The target is the flagellar protein FlgN from Candidatus Fermentithermobacillaceae bacterium.

Target sequence: MTEKTLSFLLREIGSAIDRLIELAEQKTEVIVSGDVTGLNEIVAKEDDVSRSLAALEEERTRLAGPKAEASPEIETLRNSLREKAEKMRVLNERNQELLRQGLKLVEFELKLLMPQPSYKGAPAQGPVLFDHKV

Starting antibody Fv, numbered sequentially along each chain: VH: EVHLVESGGALVKPGGSLKLSCAASGFLLFVYDVSWVRQTPDKRLEWVATIADFSDDTYYPDSVKGQFTISRDNAKNTLYLQMSSLKSEDTAMYYCSIQNDKGMAYWGQGTSVTVSS VL: DVLMTQTPLSLPVSLGDQASISCKSSQSLLDDDGNNYLEWYLQKPGQSPKLLVYKASNRASGVPDRFSGSGSGTDFTLKISRVEAEDLGTYYCFQSLDYPSAFGGGTKLEIK

Structure prediction before any mutation:
């Protein structure tokens, strides 16, 4: 029961990470095109997948035995998850850099185009579009 | 950019307790070994806890075993260090670090703990 | 437990000099996989430690080739072929083979 259940959970975790990778790739496209509505939709989907992933990981933690006792099948699944997680990390880092550069460009353009003084405490609330907790 | 942000450092009296946090962004914490490392005022570095990837296996040196507890909350992508029965020798800057296949490749900025009467 | 002994404690140099830092472990750090689980870290003033070298001799990403690690078993060396101002700080070796893991005592690299 426990090894087959653990193997199933690791595959489901893998599928959830695959979904996050797909969303991160889509996120790159909406950042580059400046599609704010598309970005918000992707972030909402990322939140949904992240909650499912957290629930799967909590279940996996209850079933995990000592690391040294894992079967070769379980270790292969773990290695696959490490590879997926690294790919997701690289994509997220790229997307954060793209967002950072886009914000610098917007700030520069506003300085060139806005002759009146800006009020402190009212930077347009564009940063609300970024959920950086994940 | 990937960031590790430690928090929770404070001035506490001997015998007190403190819980440190390390918030991670940009990657999944559970697929890595994750550690706490402290730096004492004399600039020595001391490894104080690790929680293993894909398990709840935890490791401590004898100096803090039974005193410190490392844990992680995968839903919040956050690492914790619960410290109890604090002594003056626990005064240090506390860093969280992420180990990949090469070593402790990612470090936070640290959070300061001072244990003083 | 594995004890890590690092020498010298302080290493004053002139810019452009070669520097050499020694780290000795009380037990072999060579694993069955043929790797020595010895790492080197640099902490510049006011910064967190940064990985320089892993598995005794491999430079981490972004580390200049003037840094080289060598050694096997219980004796390890970090060399800096031409010291630059950005290399100043404290160097630590670290064994990651067995728990409890341990750092060396540190070597402060400073300008004369």
């Amino acid at each position: 029961m426990t090894e087959k259940t653990l193997s199933f959970l690791l595959r489901e975790i893998g599928s959830a990470i695959d979904r996050l990778i797909e969303l991160a790739e889509q996120k790159t496209e909406v950042i580059v095109s400046g599609d704010v509505t598309g970005l918000n939709e992707i972030v909402a989907k990322e939140d949904d997948v992240s909650r499912s992933l957290a629930a799967l990981e909590e279940e996996r933690t209850r079933l995990a035995g000592p690391k040294a006792e894992a079967s070769p099948e379980i270790e292969t699944l773990r290695n696959s998850l490490r590879e997926k997680a690294e790919k997701m990390r690289v994509l997220n880092e790229r997307n954060q850099e793209l967002l950072r550069q886009g914000l610098k460009l917007v700030e520069f353009e506003l300085k060139l185009l806005m002759p009146q003084p800006s009020y402190k405490g009212a930077p347009a609330q564009g940063p609300v579009l970024f959920d950086h907790k994940v | 950019e990937v960031h590790l942000v430690e928090s929770g450092g404070a001035l506490v009296k001997p015998g007190g307790s403190l819980k440190l946090s390390c918030a991670a962004s940009g990657f999944l914490l559970f697929v890595y070994d994750v550690s706490w490392v402290r730096q004492t005022p004399d600039k020595r570095l001391e490894w104080v806890a690790t929680i293993a990837d894909f398990s709840d296996d935890t490791y401590y040196p004898d100096s803090v075993k039974g005193q410190f507890t490392i844990s992680r909350d995968n839903a919040k992508n956050t690492l914790y260090l619960q410290m109890s029965s604090l002594k003056s020798e626990d005064t240090a800057m506390y860093y969280c670090s992420i180990q990949n296949d090469k070593g402790m490749a990612y470090w936070g900025q640290g959070t300061s703990v001072t244990v003083s009467s | 437990d594995v004890l890590m002994t690092q020498t010298p404690l302080s290493l004053p140099v002139s810019l452009g000099d070669q520097a050499s830092i020694s780290c000795k472990s009380s037990q072999s750090l060579l694993d069955d996989d043929g790797n020595n689980y010895l790492e080197w870290y640099l902490q510049k003033p006011g910064q967190s430690p940064k990985l320089l070298v892993y598995k005794a001799s491999n430079r981490a990403s972004g580390v200049p080739d003037r840094f080289s690690g060598s050694g096997s078993g219980t004796d390890f060396t970090l060399k800096i072929s031409r010291v630059e101002a950005e290399d100043l700080g404290t160097y630590y070796c670290f064994q990651s083979l067995d728990y409890p893991s341990a750092f060396g005592g540190g070597t402060k690299l400073e300008i004369k």

Every structure here is computed, and all statements about binding are inferred from those models, not from measurements.

## Design 1: Position 28

What does heavy-chain L28V, in CDR-H1, do to the starting sequence? It is predicted to be tolerated, with essentially no change. Neither version is placed reliably on FlgN, so there are no contacts to compare. Leu28 stays.

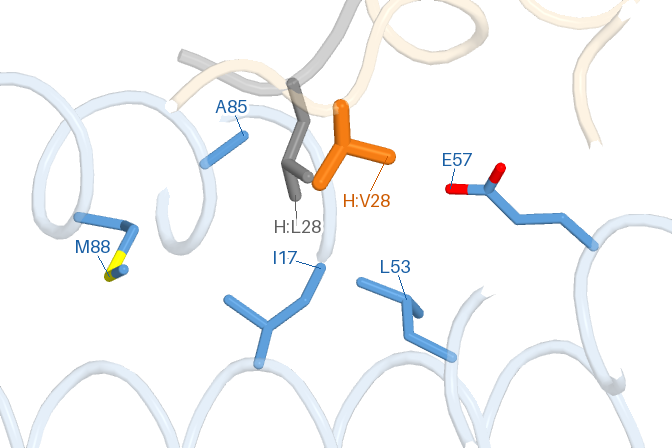
Heavy-chain L28V with target Ile17, Leu53 and Met88, showing the old side chain in gray, the new in orange and target residues in blue. Here and below, any dashes link polar atoms that lie close in one sampled model; the text goes by what most predictions agree on, which may be fewer bonds.

## Design 2: Position 56

How does the charge reversal heavy-chain D56R, in CDR-H2, fare? The calculation favors it. The antibody now takes a defined pose, with Arg56 against target Thr61. Target Glu57 and Glu58 make this stretch of helix acidic, which may suit arginine better than aspartate. This design becomes the parent sequence.

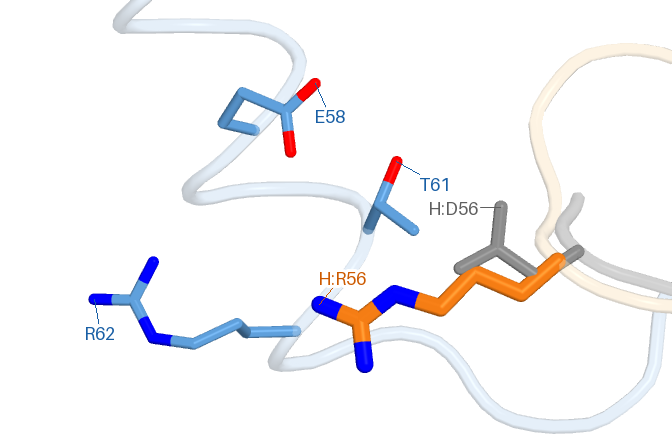
Heavy-chain D56R with target Glu58, Thr61 and Arg62.

## Design 3: Positions 28, 32, 53 and 56

What follows from combining heavy-chain L28P, Y32N, D53Q and R56K? The set is predicted to be severely damaging, and the pose becomes uncertain. In the parent sequence, Leu28 nestles among target Ile17, Leu53 and Met88, while Tyr32 grazes target Glu86. Asp53 forms salt bridges with target Lys67 and Arg82, and Arg56 meets target Thr61. Proline constrains the backbone and glutamine removes a charge, but no single mutation can be blamed.

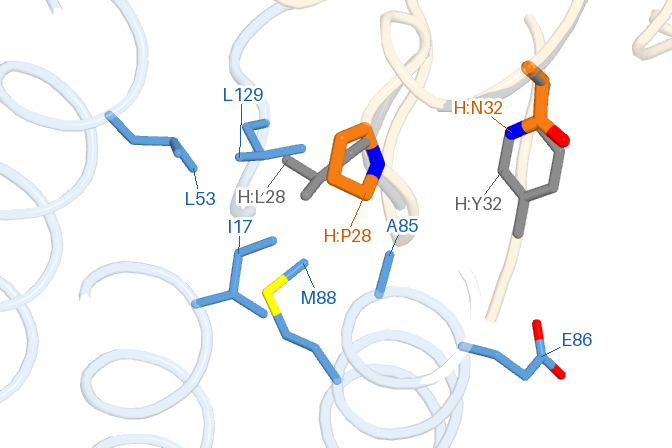
Heavy-chain L28P and Y32N, laid onto the earlier pose, with target Ile17, Leu53, Glu86 and Met88.

## Design 4: Position 54

What is the effect of heavy-chain F54D, in CDR-H2? It is strongly disfavored by the calculation. Phe54 lies among target Leu10, Arg60, Arg78, Leu81 and Arg82, and its backbone hydrogen-bonds to Arg60. Aspartate leaves no dependable pose. Despite the arginines, this site probably wants a broad nonpolar surface against their long stems and the leucines.

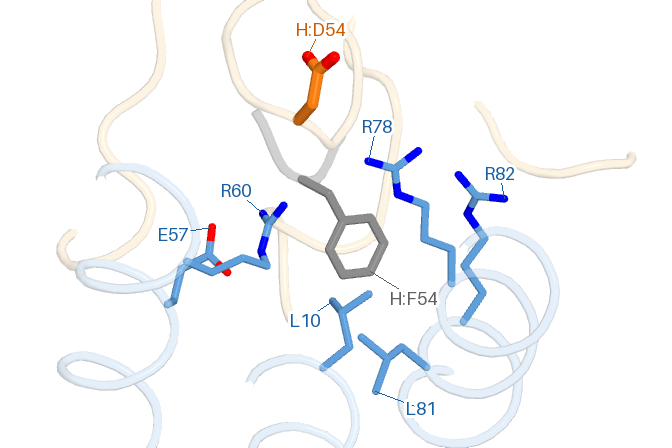
Heavy-chain F54D with target Leu10, Arg60, Arg78, Leu81 and Arg82.

## Design 5: Position 26

What does one added methyl group, heavy-chain G26A in CDR-H1, do? It is predicted to be highly advantageous. Gly26 brushes target Arg89 and Asn92, and alanine extends that light contact to Glu93 and Gln96. Heavy-chain His3 gains contact with target Glu93 and a hydrogen bond to Gln96, and Leu28 reaches target Ala85, although heavy-chain Val2 and Val31 each lose a contact. Alanine may steady the loop by restricting its backbone. This is the new parent sequence.

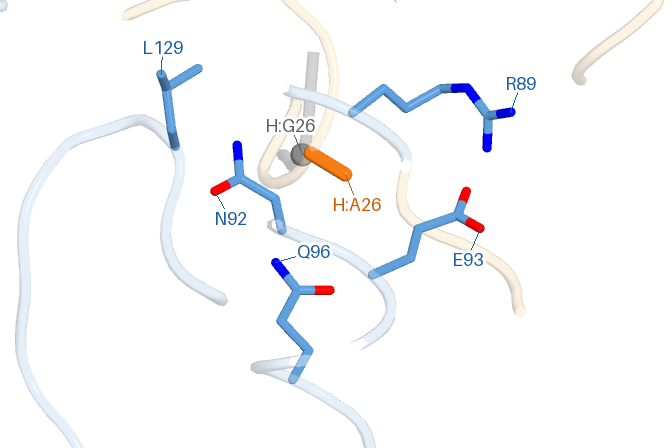
Heavy-chain G26A with target Arg89, Asn92, Glu93 and Gln96.

## Design 6: Both chains

How do heavy-chain A26G, R56G and A105D perform together with light-chain L97V? The calculation strongly disfavors them. The pose shifts, Gly56 loses target Thr61, and heavy-chain His3 lets go of target Glu93 and Gln96, as does residue 26. Asp105, in CDR-H3, gains a salt bridge with target Arg89 but sits near the like-charged Glu86. Light-chain residue 97 has no lasting contact either way. Giving up Ala26 and Arg56 plausibly matters, though the effects are not separated.

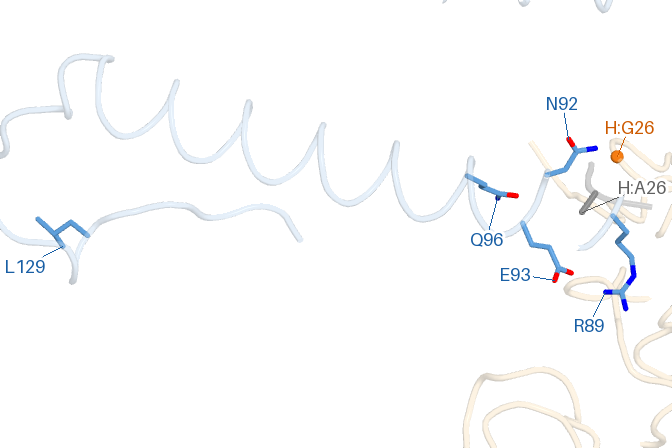
Heavy-chain A26G with target Arg89, Asn92, Glu93 and Gln96.

## Design 7: Positions 27, 30, 53 and 106

What about heavy-chain F27P, F30Q, D53Y and Y106V? Together they are predicted to be very damaging, with no trustworthy placement. In the parent sequence, Phe27 rests on target Arg89, Tyr106 skims that same arginine, and Phe30 covers target Ile13, Leu53 and Glu57. The mutations remove all three rings, along with the charge behind Asp53's salt bridges, so the cause may be shared.

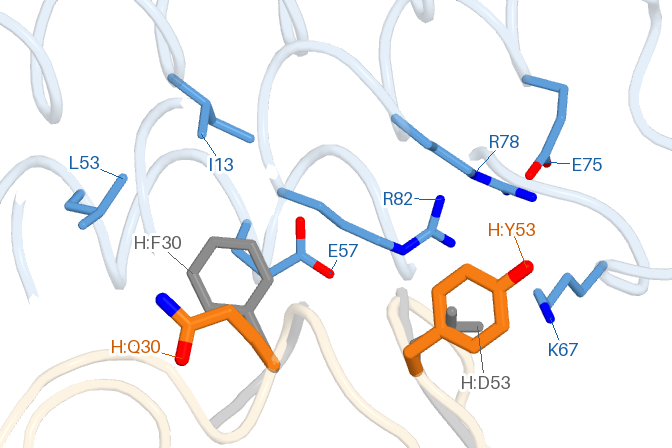
Heavy-chain D53Y and F30Q, laid onto the earlier pose, with target Ile13, Leu53, Glu57, Lys67 and Arg82.

## Design 8: Position 28

How does heavy-chain L28V fare in the current parent sequence? Here it is heavily disfavored by the calculation. The shorter valine keeps target Leu53, Ala85 and Met88 but misses Ile17. Heavy-chain Asp53 loses target Lys67, and Arg56 leaves target Thr61 for the like-charged Arg78. New hydrogen bonds from heavy-chain Tyr106 to target Glu86 and Arg89 apparently do not compensate.

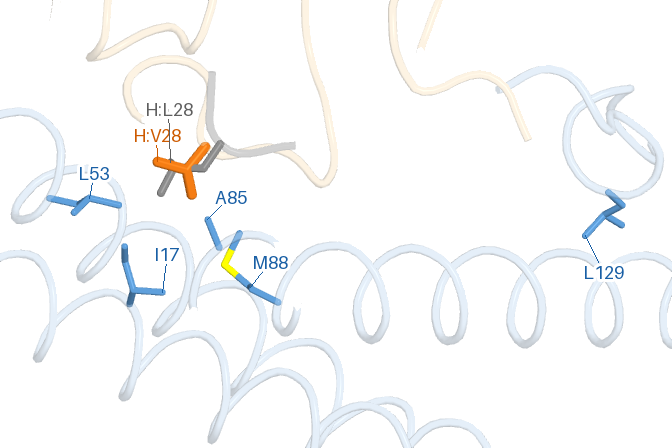
Heavy-chain L28V with target Ile17, Leu53, Ala85 and Met88.

## Design 9: Position 34

What does heavy-chain V34T, in CDR-H1, change? It is predicted to be damaging, though less severely. Neither residue keeps contact with FlgN, so the effect is presumably indirect. Heavy-chain His3, Asp53 and Arg56 lose their links to target Gln96, Lys67 and Thr61, respectively. Gains elsewhere include a hydrogen bond from heavy-chain Tyr32 to target Glu86, but Val34 stays.

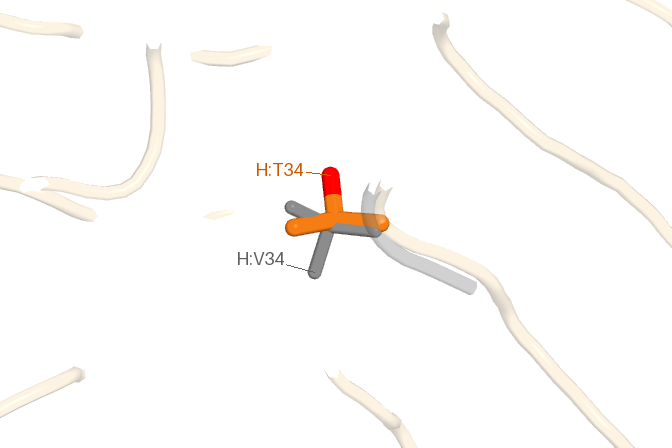
Heavy-chain V34T, with no target residue close enough to draw.

## Design 10: Position 28

How does a larger residue, heavy-chain L28Y, compare? The calculation disfavors it by a wide margin. Tyrosine retains target Ile17, Leu53 and Met88 and hydrogen-bonds to Glu57, but gives up Ala85. The pose moves, parting heavy-chain Phe30 from target Leu53 and His3 from target Gln96. The ring may be too bulky to fit without displacing its neighbors.

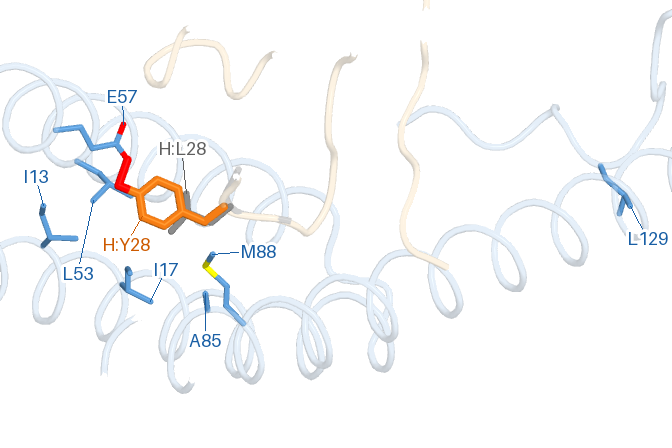
Heavy-chain L28Y with target Ile17, Leu53, Glu57, Ala85 and Met88.

## Design 11: Position 28

And heavy-chain L28F, the ring without the hydroxyl? It too is predicted to be highly damaging. Phenylalanine keeps all of leucine's partners and adds target Leu20, yet the pose shifts again. Heavy-chain Asn74 picks up target Glu57, while His3 and Phe30 lose contacts. Both aromatic results suggest that bulk at this position costs more across the interface than it gains locally.

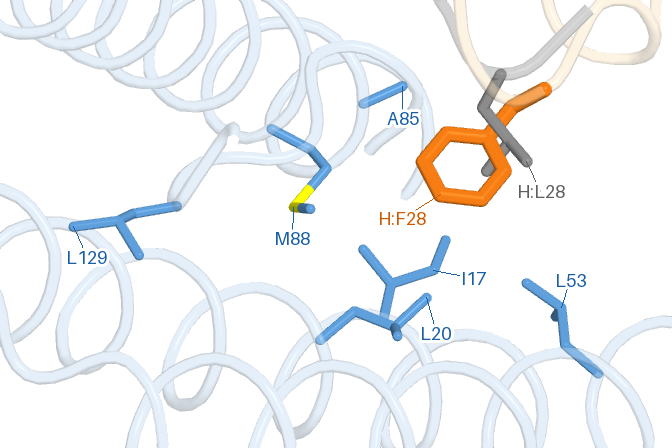
Heavy-chain L28F with target Ile17, Leu20, Leu53, Ala85 and Met88.

## Design 12: Position 54

What happens with the nonpolar exchange heavy-chain F54L? It is strongly disfavored by the calculation, and the antibody no longer settles convincingly on FlgN. Taken with F54D, this suggests that hydrophobicity alone is insufficient. The site among target Leu10, Leu81 and the three arginines seems to need phenylalanine's size and flat face.

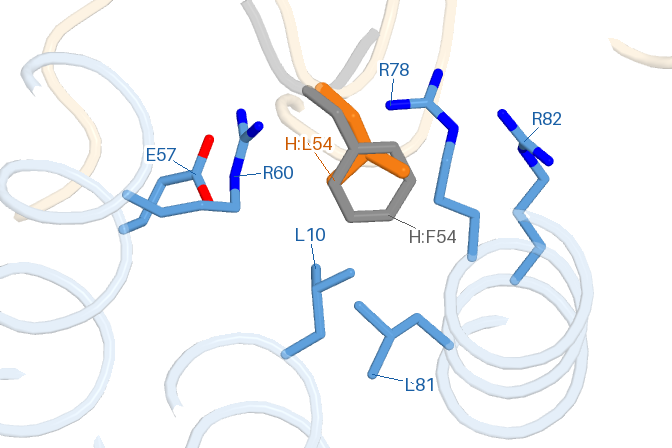
Heavy-chain F54L with target Leu10, Arg60, Arg78, Leu81 and Arg82.

## Design 13: Position 57

What comes of heavy-chain D57L, in CDR-H2? The mutation is predicted to be very damaging. Asp57 lightly contacts target Pro66 and Lys67, whereas leucine reaches only Pro66, and the salt bridge from heavy-chain Asp53 to Lys67 disappears. The negative charge may help hold that lysine nearby, although such modest contacts explain the size of the loss only partly.

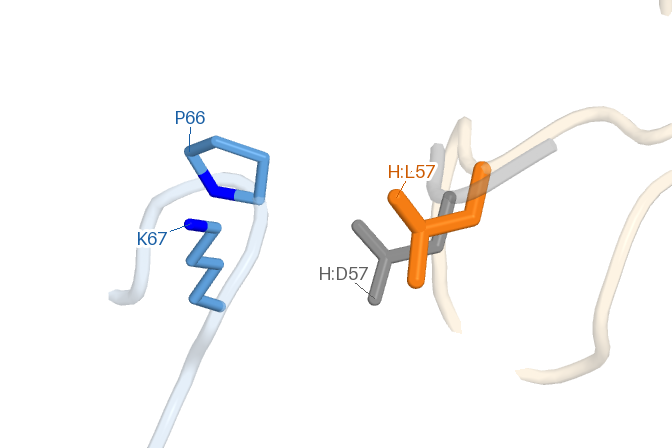
Heavy-chain D57L with target Pro66 and Lys67.

## Design 14: Position 27

How is heavy-chain F27T, in CDR-H1, judged? The calculation disfavors it sharply. Phe27 lies against target Arg89, while threonine only skims Met88 and Asn92. Heavy-chain Val2 takes up contact with that arginine, but His3 loses target Glu93 and Gln96, and Asp53 loses target Lys67. An aromatic face probably supports the arginine in a way a small polar side chain cannot.

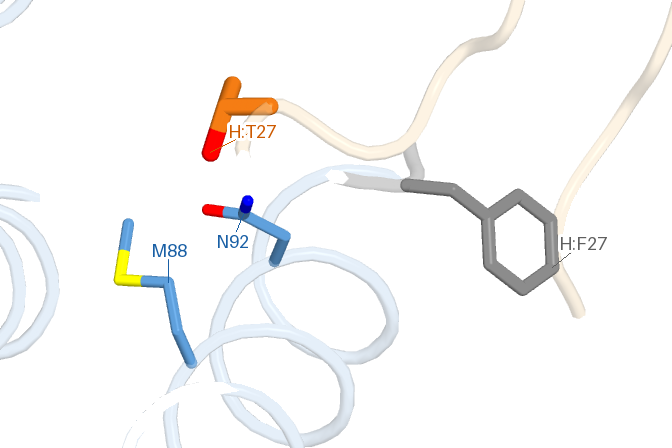
Heavy-chain F27T, with the old binder laid onto the new pose, beside target Met88 and Asn92.

## Design 15: Both chains

What results from heavy-chain L28V, D33S and V34T together with light-chain D33N? The combination is predicted to be advantageous and becomes the parent sequence. Val28 now reaches target Ile17, Ala85 and Met88, giving up Leu53. The other three positions make no persistent target contact before or after. Heavy-chain Ala26 gains a backbone hydrogen bond to target Asn92 and closer contact with Glu93. Heavy-chain Tyr106 hydrogen-bonds to target Glu86, while His3 loses target Gln96.

L28V and V34T were each disfavored alone in the same parent sequence, so their effects depend on context. Removing two aspartates may alter loop shape or charge balance, but no mutation can be credited individually.

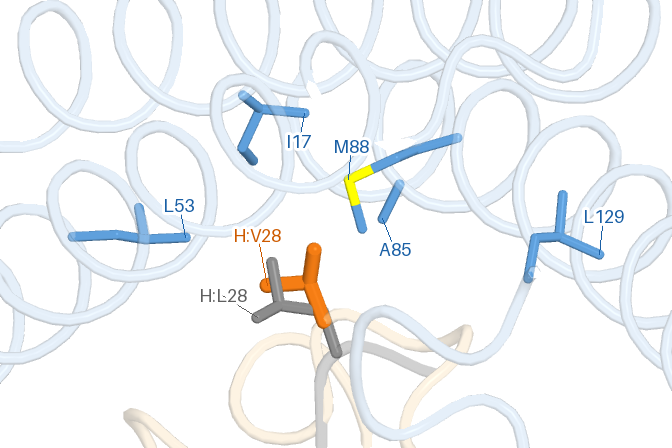
Heavy-chain L28V with target Ile17, Leu53, Ala85 and Met88.

## Design 16: Position 31

What does heavy-chain V31Q, in CDR-H1, do? It is predicted to be severely damaging, leaving the pose unresolved. Val31 sits against target Arg82 and hydrogen-bonds to it through the backbone. A longer, polar glutamine may disturb that close fit, so valine stays.

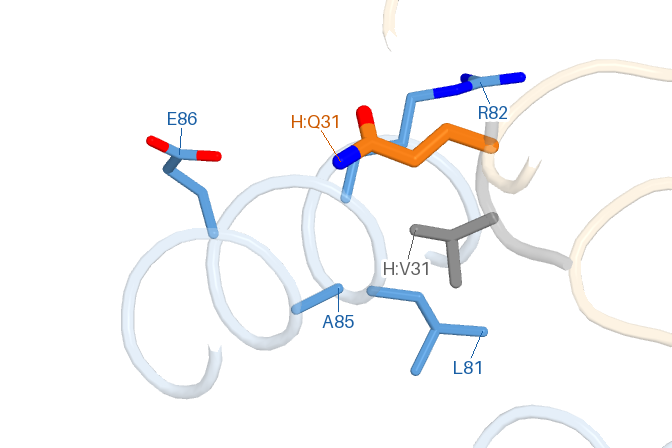
Heavy-chain V31Q with target Leu81, Arg82, Ala85 and Glu86.

## What the predictions favor

Design 15 is the best overall, with a confidently modelled interface, and the calculation strongly favors it over the start. It carries heavy-chain G26A, L28V, D33S, V34T and D56R, plus light-chain D33N.

Final sequence: VH: EVHLVESGGALVKPGGSLKLSCAASAFVLFVYSTSWVRQTPDKRLEWVATIADFSRDTYYPDSVKGQFTISRDNAKNTLYLQMSSLKSEDTAMYYCSIQNDKGMAYWGQGTSVTVSS VL: DVLMTQTPLSLPVSLGDQASISCKSSQSLLDDNGNNYLEWYLQKPGQSPKLLVYKASNRASGVPDRFSGSGSGTDFTLKISRVEAEDLGTYYCFQSLDYPSAFGGGTKLEIK

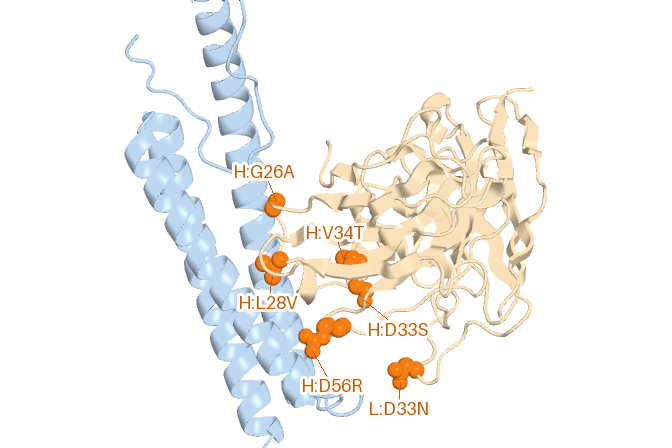
The final complex, with the target pale blue, the binder pale orange and side chains that differ from the start as orange spheres.

The heavy chain carries the modelled interface. The predictions favor phenylalanine at 54, among target Leu10, Arg60, Arg78 and Leu81, and at 27, against target Arg89. Position 28 suits an aliphatic residue facing target Ile17, Ala85 and Met88: leucine, or valine with its accompanying mutations. Compact side chains suit 26 and 31, with alanine beside target Asn92 and Glu93 and valine against target Arg82.

Charges are favored where FlgN offers a complement: heavy-chain Arg56, which ends up paired with target Glu58, and Asp57 near the target's Lys67 loop. Heavy-chain Asp53 pairs with target Arg82, Phe30 covers target Ile13 and Leu53, and Tyr106 hydrogen-bonds to target Glu86 and Arg89, though none of these three was tested alone.

On the heavy chain, the predictions argue against aromatic bulk at 28, losing the rings at 27 or 54, glycine at 26, glutamine at 31, aspartate at 56 and leucine at 57.